# Antibody variants against a Variovorax NUDIX hydrolase

A phenylalanine on a strand of the target, a NUDIX hydrolase from Variovorax, lay beneath three light-chain side chains of the starting antibody Fv. Nonpolar residues surrounded it, with an acidic loop nearby. All structures and binding outcomes here came from computation, and none was measured experimentally.

Target sequence: MSISDDTWPFSDAPNVACFTVRSIMNEAAPILLVFHDEDDGAWQMLPGGGADASEAMIVGLKQLVQLDETLVELANLPLGWFARREDKNSPWISRPRAEFPAD

Starting Fv: VH: EVQLVQSGAEVKKPGSSVKVSCKASGGTSNISDVSWVRQAPGQGLEWMGVILRTRDYENYAQKFQGRVTITADESTSTAYMELSSLRSEDTAVYYCARIYDEDYTIYVDYWGQGTLVTVSS VL: NFMLTQPHSVSESPGKTVTISCTRSSGKVRLWIVQWYQQRPGSAPTTVIYENNKRFSGVPDRFSGSIDSSSNSASLTISGLKTEDEADYYCQSLKVKTLALVFGGGTKLTVL

The predicted pose of the binder on its target:
């Protein structure tokens, strides 16, 4: 069963814009790193390695969830936290942003 | 090449309203997604609000919430901004800024020439 | 919420290179999209750089944009300065969740 507006688990609306990168949207790179930014509430969906800012794209939250439905597990990820996983089949591990390694 | 042509300068009294138009022409000109930005004399650019018809979305800066309405009419390729309860502090040049919103890319591509609104008592 | 800070003014001689900075006030974000606008005196703004480093149509290649995540900043660089480049320059970013535009305070470029 696909995620619909009636079963939407995020407090943010399905059409809220999020950051992602072209490799996820155009090249099927897996989503391995997610930030829920404290200062503006933005969601960032990343492939896990370093991301080049020039790859930045803006997509709807529902569109990303449709691409990877495991993102619903992160619906309650607090502001200022990140979630990371080793690969597409690994469980998400969530931590405060302060624990994220320096770039 | 797209051009955005705005309505002419206006002089208004405090407490009144103003409605500025912004008509797109040239190229594949339409104006479905638009932001309005103003600039008081000698000051920088100040964002007022946005509508994105392509996303069924609108949002206004907190400062203008309740006083500003942005609309677009695709049949005439014209966007509008209406600001009510005018004060002298609303004296500014008002710009329409067309939002390019395709292929996960959102940016201002073209600006209108600006409309001076003077609010004087 | 964040603000963008630009130097109030910069000046440089024709033929030289100038860099205008744009610093985000809070948060170290991984992804950041910045646009740059030029506004000549008495004129409307025009788009120069979009998506951090892409030149808008008709913009000479002596204009370039960049992002420096380590200093939480973006830069507009203009090489081979010409007197016609004398203008105000604004950076702009986006609060992606609300699609609100955030403008820097603007930088007056003087070419002497």
């Amino acid at each position: 069963m696909s995620i619909s507006d009636d079963t939407w688990p995020f407090s943010d609306a399905p059409n809220v814009a999020c950051f992602t990168v072209r490799s996820i949207m155009n090249e099927a790179a897996p989503i391995l790193l997610v930030f829920h930014d404290e200062d503006d509430g933005a969601w960032q969906m990343l492939p896990g390695g370093g991301a080049d800012a020039s790859e930045a794209m803006i997509v709807g939250l529902k569109q990303l969830v449709q691409l990877d439905e495991t993102l619903v597990e992160l619906a309650n990820l607090p502001l200022g936290w990140f979630a990371r996983r080793e690969d597409k089949n690994s469980p998400w591990i969530s931590r405060p942003r302060a624990e994220f390694p320096a770039d | 090449e797209v051009q955005l042509v705005q309505s002419g300068a206006e002089v208004k009294k405090p407490g009144s309203s103003v409605k500025v138009s912004c008509k797109a022409s040239g190229g594949t000109s339409n104006i479905s997604d638009v932001s309005w930005v103003r600039q008081a004399p000698g000051q920088g650019l100040e964002w007022m609000g946005v509508i994105l018809r392509t996303r069924d979305y609108e949002n206004y800066a907190q400062k203008f919430q309740g006083r500003v309405t942005i609309t677009a009419d695709e049949s005439t390729s014209t966007a509008y901004m209406e600001l009510s309860s005018l004060r002298s502090e609303d004296t500014a040049v008002y710009y329409c800024a067309r939002i390019y919103d395709e292929d996960y890319t959102i940016y201002v591509d073209y600006w209108g020439q600006g409309t001076l609104v003077t609010v004087s008592s | 919420n964040f603000m963008l800070t630009q130097p109030h003014s910069v000046s440089e001689s024709p033929g030289k290179t100038v860099t205008i900075s744009c610093t985000r006030s809070s948060g170290k974000v991984r992804l950041w999209i910045v646009q740059w606008y030029q506004q000549r005196p008495g004129s409307a703004p025009t788009t120069v750089i979009y998506e951090n480093n892409k030149r808008f149509s008709g913009v000479p290649d002596r204009f370039s944009g960049s992002i420096d995540s380590s200093s939480n900043s973006a830069s507009l660089t203009i090489s081979g300065l010409k007197t016609e480049d004398e203008a105000d320059y604004y950076c702009q970013s986006l609060k992606v969740k609300t699609l609100a535009l955030v403008f820097g305070g603007g930088t007056k470029l003087t070419v002497l």

Antibody residues carry HC (heavy chain) or LC (light chain) and are numbered sequentially along each chain. Residues without a prefix are the target's. Each variant was built on and compared with the reference, the best design up to that point.

Variant 1. HC Ser29Phe with LC Val96Pro was predicted to weaken binding. LC Val96, in CDR-L3, had rested against Ala17, Phe19, Ala42 and Ile58, whereas proline reached only Asp40. The pose shifted and LC Arg24 lost its salt bridges to Asp39 and Asp40. HC position 29 made no lasting contact in either form, so the lost nonpolar packing seemed the likelier cause.

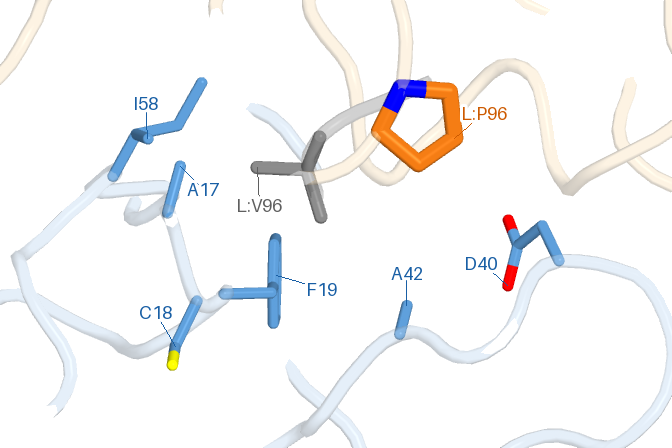
LC Val96Pro, with the old side chain gray, the new one orange, and target residues including Phe19, Asp40 and Ile58 blue. Only one of the repeated predictions is pictured each time, with dashes for its possible hydrogen bonds; a bond that most other predictions lack is treated as absent in the text.

Variant 2. LC Trp32Arg and LC Ile33Val left predicted binding about the same. In CDR-L1, the smaller valine kept isoleucine's contacts with Phe19, Ala56 and Ile58. LC position 32 only grazed the target with either side chain, which probably explained its tolerance of a charge.

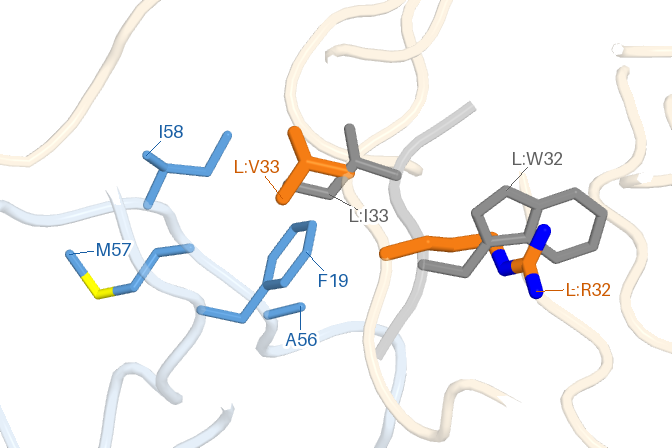
LC Ile33Val and LC Trp32Arg with target Phe19, Ala56, Met57 and Ile58.

Variant 3. HC Tyr104Gly with LC Leu31Asp was predicted to strengthen binding and became the reference. The CDR-H3 tyrosine had lain against Ile58, Val59 and Gln63. In a shifted pose, glycine formed a main-chain hydrogen bond with Ile58, whose backbone HC Arg55 also engaged. LC Asp31 bonded to Gln44 but gave up leucine's nonpolar contacts, including Phe19 and Leu46. The new backbone pairing may have outweighed that loss.

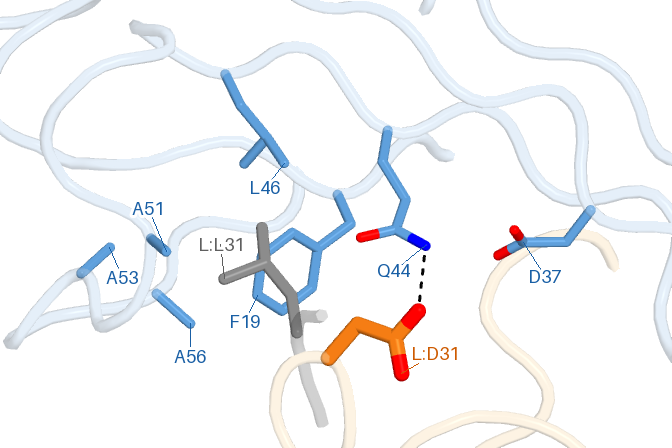
LC Leu31Asp with target Phe19, Gln44, Leu46 and Ala56.

Variant 4. LC Arg30Leu and LC Val96Trp were predicted to weaken binding greatly. Leucine removed a like-charge approach to Arg97 but hardly reached Ala51. Tryptophan exchanged valine's contacts with Ala17 and Cys18 for Phe19 and Ile58, while HC Arg55 stopped packing against Ile58. The large ring may have fitted poorly, though neither change was tested alone.

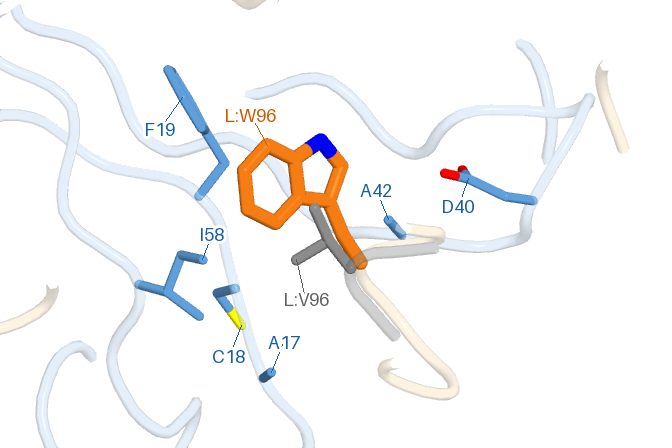
LC Val96Trp with target Ala17, Cys18, Phe19 and Ile58.

Variant 5. Predicted binding held steady with HC Ile106Val and LC Val29Ile. The shorter CDR-H3 side chain still met Ile58, suggesting that the extra carbon was dispensable. Neither residue at LC position 29 engaged the target consistently.

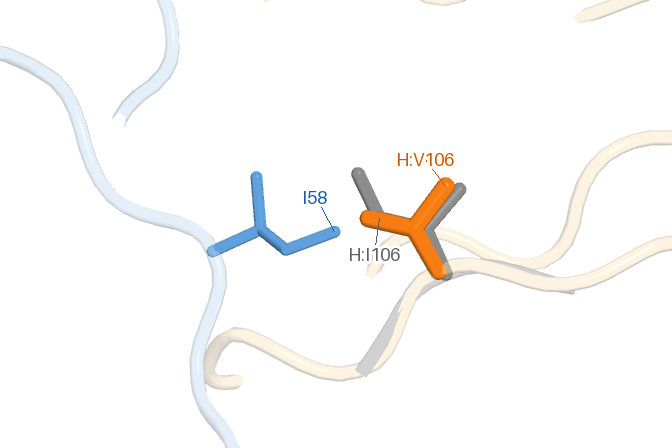
HC Ile106Val with target Ile58.

Variant 6. HC Thr105Ser and LC Asp31Leu were predicted to strengthen binding, and both were carried forward. Serine preserved threonine's hydrogen bond to Arg22. The restored leucine covered Phe19, Leu46 and Ala56 while keeping a backbone hydrogen bond to Gln44, the aspartate's only partner. Neighbouring LC Arg30 also gained contacts with Leu46 and Phe100. Replacing a charge beside this nonpolar patch was the more plausible source of the gain.

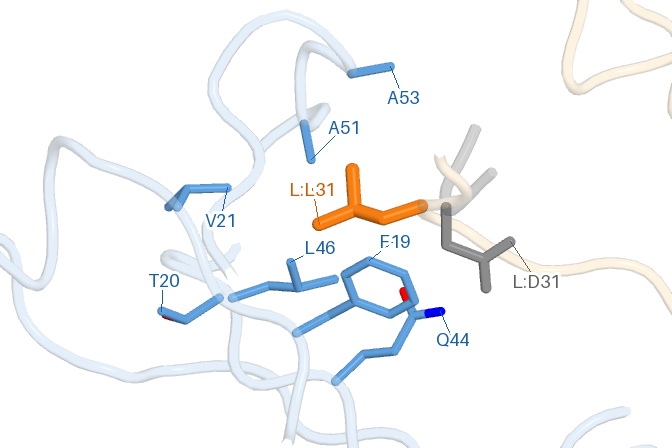
LC Asp31Leu with target Phe19, Gln44 and Leu46.

Variant 7. HC Gly104Tyr with LC Arg30Ile made little difference to predicted binding. Tyrosine kept the backbone bond to Ile58 and added packing against Met25, Met57 and Val59, but HC Asp103 and HC Ser105 lost their hydrogen bonds to Arg22. Isoleucine retained Phe35 and Leu46 without reaching Phe100. Gains and losses may have cancelled.

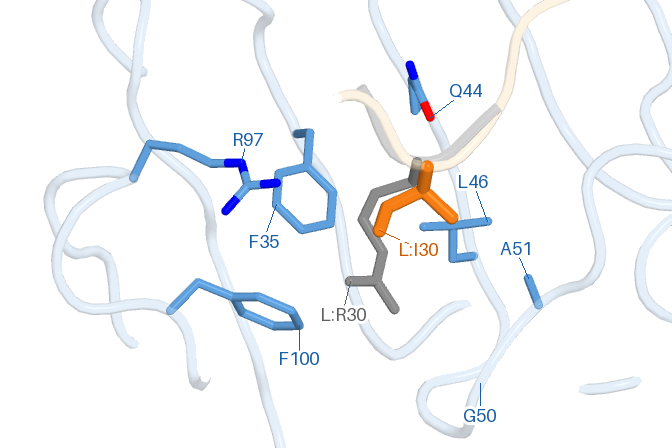
LC Arg30Ile with target Phe35, Leu46, Arg97 and Phe100.

Variant 8. HC Asp56Asn plus HC Gly104Val was predicted to weaken binding sharply. Valine touched Met57 but lost the backbone bond to Ile58. HC Ile106 also left Ile58, and the CDR-H3 hydrogen bonds to Arg22 disappeared. The asparagine cost only a glancing contact with Asn15, so the likelier problem was a beta-branched residue disturbing the close approach of CDR-H3.

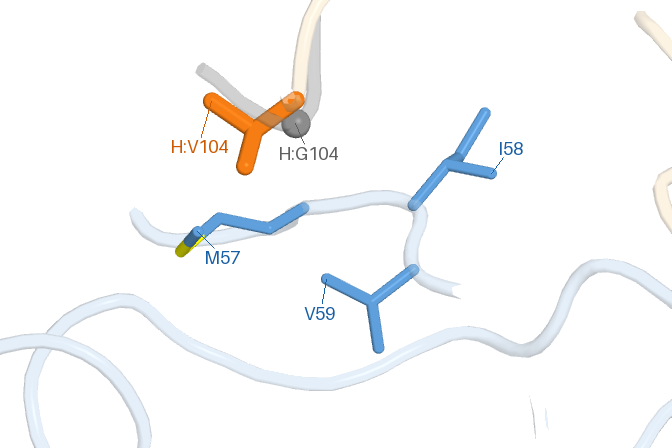
HC Gly104Val with target Met57, Ile58 and Val59.

Variant 9. With LC Ser26Ile and LC Lys97Arg, predicted binding was essentially unchanged. Arginine reproduced lysine's salt bridge to Asp12 and its contacts with Val16 and Gly41, as might be expected of another long, positive side chain. Isoleucine leaned on Asp39, which serine had only brushed, to no evident benefit.

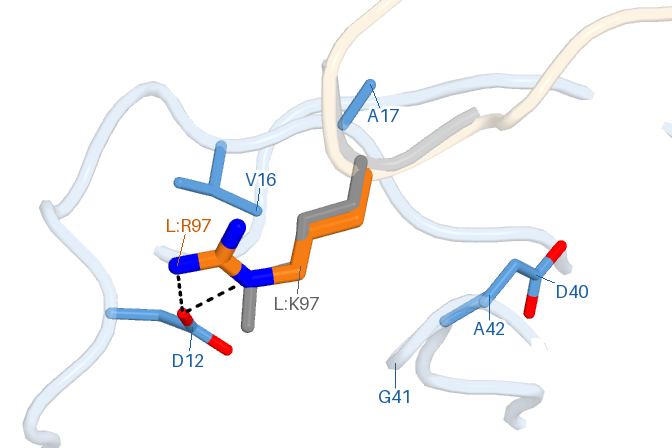
LC Lys97Arg with target Asp12, Val16 and Gly41.

Variant 10. HC Tyr57Ile and LC Ile33Leu were predicted to strengthen binding, giving a new reference. Leucine stayed on Phe19 and Ala56 but no longer met Ile58. HC position 57 skimmed Asn15 before and after, while its CDR-H2 neighbours HC Arg55 and HC Asp56 gained backbone hydrogen bonds to that residue. The loops may have settled better, but the credit could not be assigned to either change.

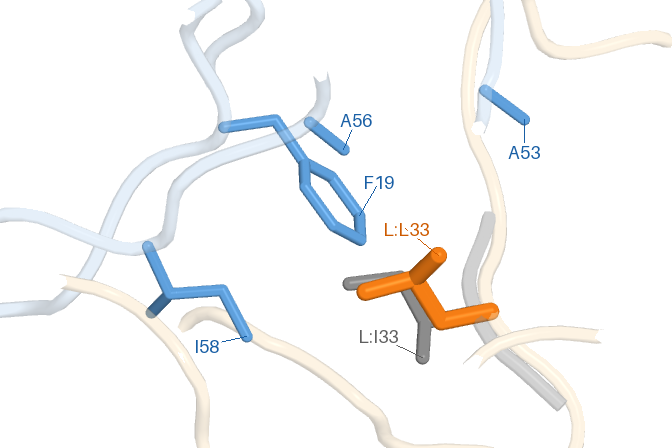
LC Ile33Leu with target Phe19, Ala53, Ala56 and Ile58.

Variant 11. LC Ser26His together with LC Val96His was predicted to weaken binding. The first change removed a hydrogen bond to Asp39. LC His96 formed hydrogen bonds with the backbones of Ala17 and Asp40 but abandoned Cys18, Phe19 and Ile58, and the pose moved. The polar contacts apparently did not make up for the lost packing.

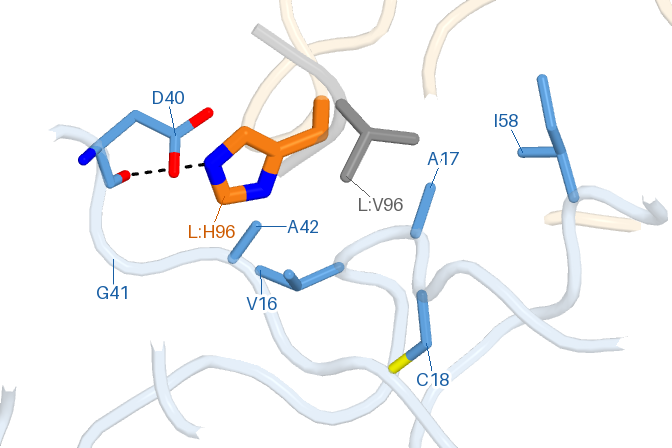
LC Val96His with target Ala17, Cys18, Asp40 and Ala42.

Variant 12. HC Ser105Lys and LC Leu31Ile had no clear effect on predicted binding. Isoleucine kept leucine's contacts except Ala51, consistent with the patch accepting either aliphatic shape. Lysine lost the hydrogen bond to Arg22, and HC Asp103 lost its salt bridge there, suggesting that these links were not essential.

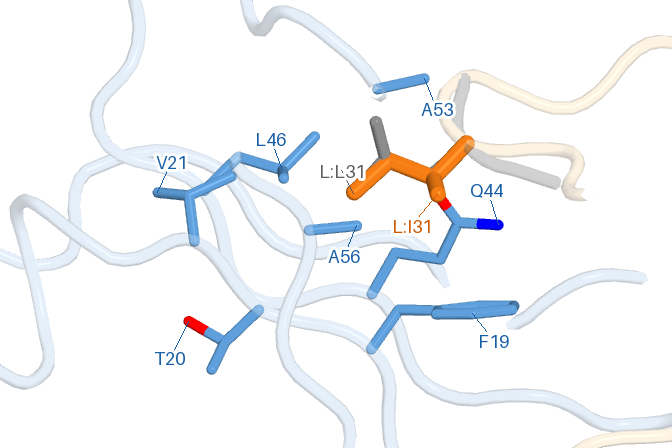
LC Leu31Ile with target Phe19, Gln44, Leu46 and Ala56.

Variant 13. Weaker binding was predicted for LC Leu31Lys with LC Val96Leu. Lysine lay against Gln44 alone, leaving the nonpolar patch much as aspartate had. LC Leu96 retained most of valine's partners but lost Ala17. The charge at LC position 31 was the stronger suspect, although the larger CDR-L3 side chain may have contributed.

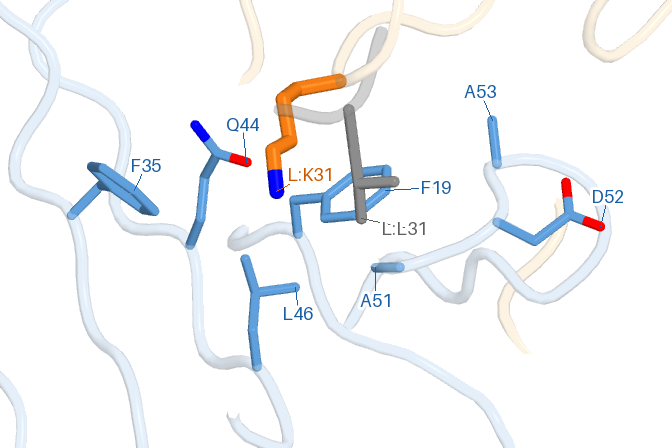
LC Leu31Lys with target Phe19, Phe35, Gln44 and Leu46.

Variant 14. LC Lys95Tyr and LC Lys97Tyr left predicted binding level with the reference. LC Tyr95 kept the Asp40 contact and added Asp39. LC Tyr97 replaced the Asp12 salt bridge with a hydrogen bond, stayed against Val16 and Gly41, and added a main-chain bond to Asp40. Positive charge thus appeared replaceable here.

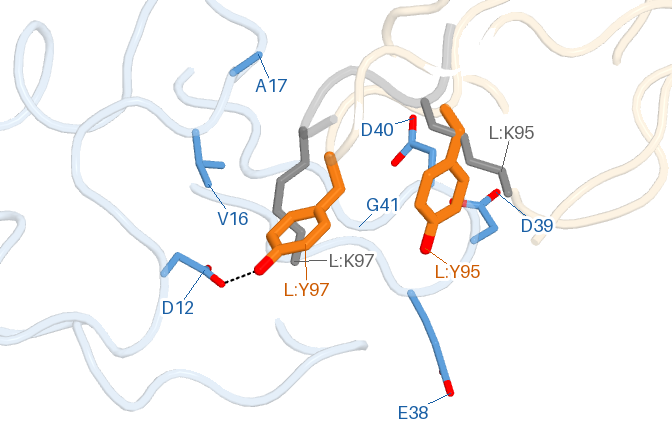
LC Lys95Tyr and LC Lys97Tyr with target Asp12, Val16, Asp39 and Asp40.

Variant 15. HC Gly104Tyr with LC Leu33Ile was predicted to weaken binding. Tyrosine again added Met25, Met57 and Val59 while keeping the Ile58 backbone bond, and isoleucine regained contact with Ile58. CDR-H3, however, lost its hydrogen bonds and salt bridge to Arg22. Because the same tyrosine had been tolerated in variant 7, the LC change or the different background may have mattered. The contacts did not settle which.

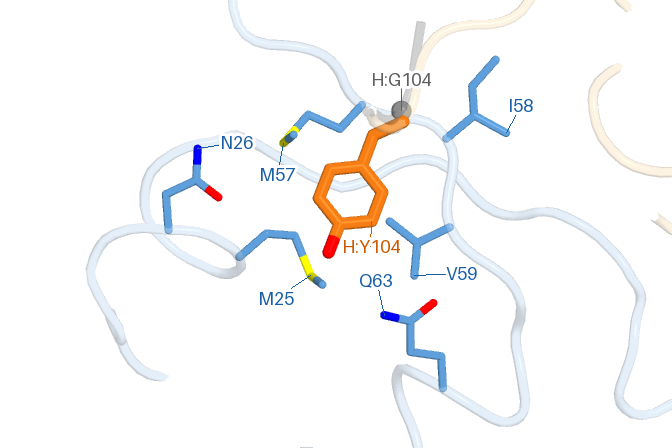
HC Gly104Tyr with target Met25, Met57, Ile58 and Val59.

Variant 16. HC Ile57Phe and LC Val96Tyr were predicted to weaken binding. Phenylalanine, like isoleucine, scarcely reached Asn15. Tyrosine held Phe19, Ala42 and Ile58 but lost Ala17 and Cys18, as tryptophan had, and LC Leu31 came away from Leu46 and Ala56. A bulky ring may have kept the light chain from seating closely.

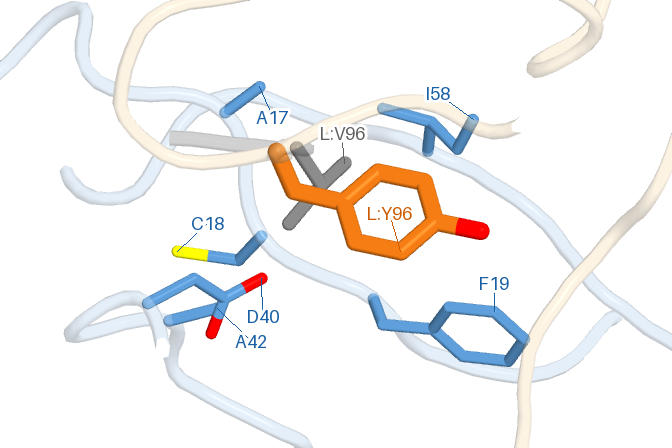
LC Val96Tyr with target Ala17, Cys18, Phe19 and Ala42.

The best design overall was variant 10, predicted to bind far more strongly than the start. It carried HC Tyr57Ile, HC Tyr104Gly, HC Thr105Ser and LC Ile33Leu, with the original LC Leu31 restored.

Final Fv: VH: EVQLVQSGAEVKKPGSSVKVSCKASGGTSNISDVSWVRQAPGQGLEWMGVILRTRDIENYAQKFQGRVTITADESTSTAYMELSSLRSEDTAVYYCARIYDEDGSIYVDYWGQGTLVTVSS VL: NFMLTQPHSVSESPGKTVTISCTRSSGKVRLWLVQWYQQRPGSAPTTVIYENNKRFSGVPDRFSGSIDSSSNSASLTISGLKTEDEADYYCQSLKVKTLALVFGGGTKLTVL

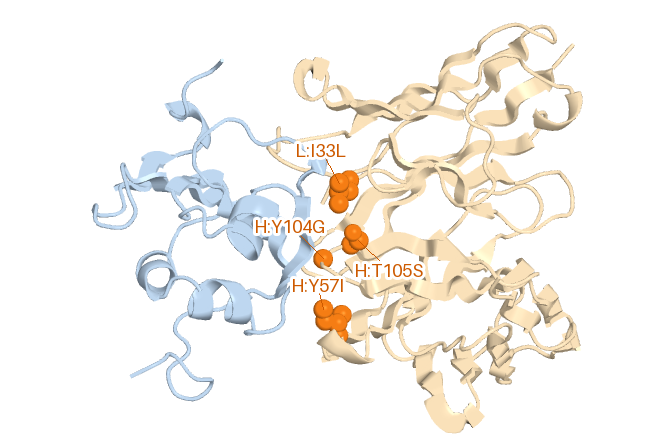
The final complex, with the target pale blue, the antibody pale orange and the side chains that differ from the start as orange spheres.

The predictions favored aliphatic side chains around Phe19: leucine or isoleucine at LC position 31, leucine at LC position 33 and valine at LC position 96. Every variant replacing that valine, whether with proline, leucine, histidine, tyrosine or tryptophan, fared worse, though each carried a second change. Charged residues at LC position 31 forfeited the nonpolar packing.

In CDR-H3, the predictions favored glycine at HC position 104, pairing its backbone with Ile58, and isoleucine or valine at HC position 106 against the same residue. Tyrosine at HC position 104 offered no advantage, and valine accompanied a large loss. The polar rim was more forgiving, with lysine, arginine or tyrosine at LC position 97 all engaging Asp12. Overall, the modelled site favored a snug nonpolar fit and a close backbone approach, and appeared to disfavor bulk at LC position 96, charge at LC position 31 and beta-branching at HC position 104.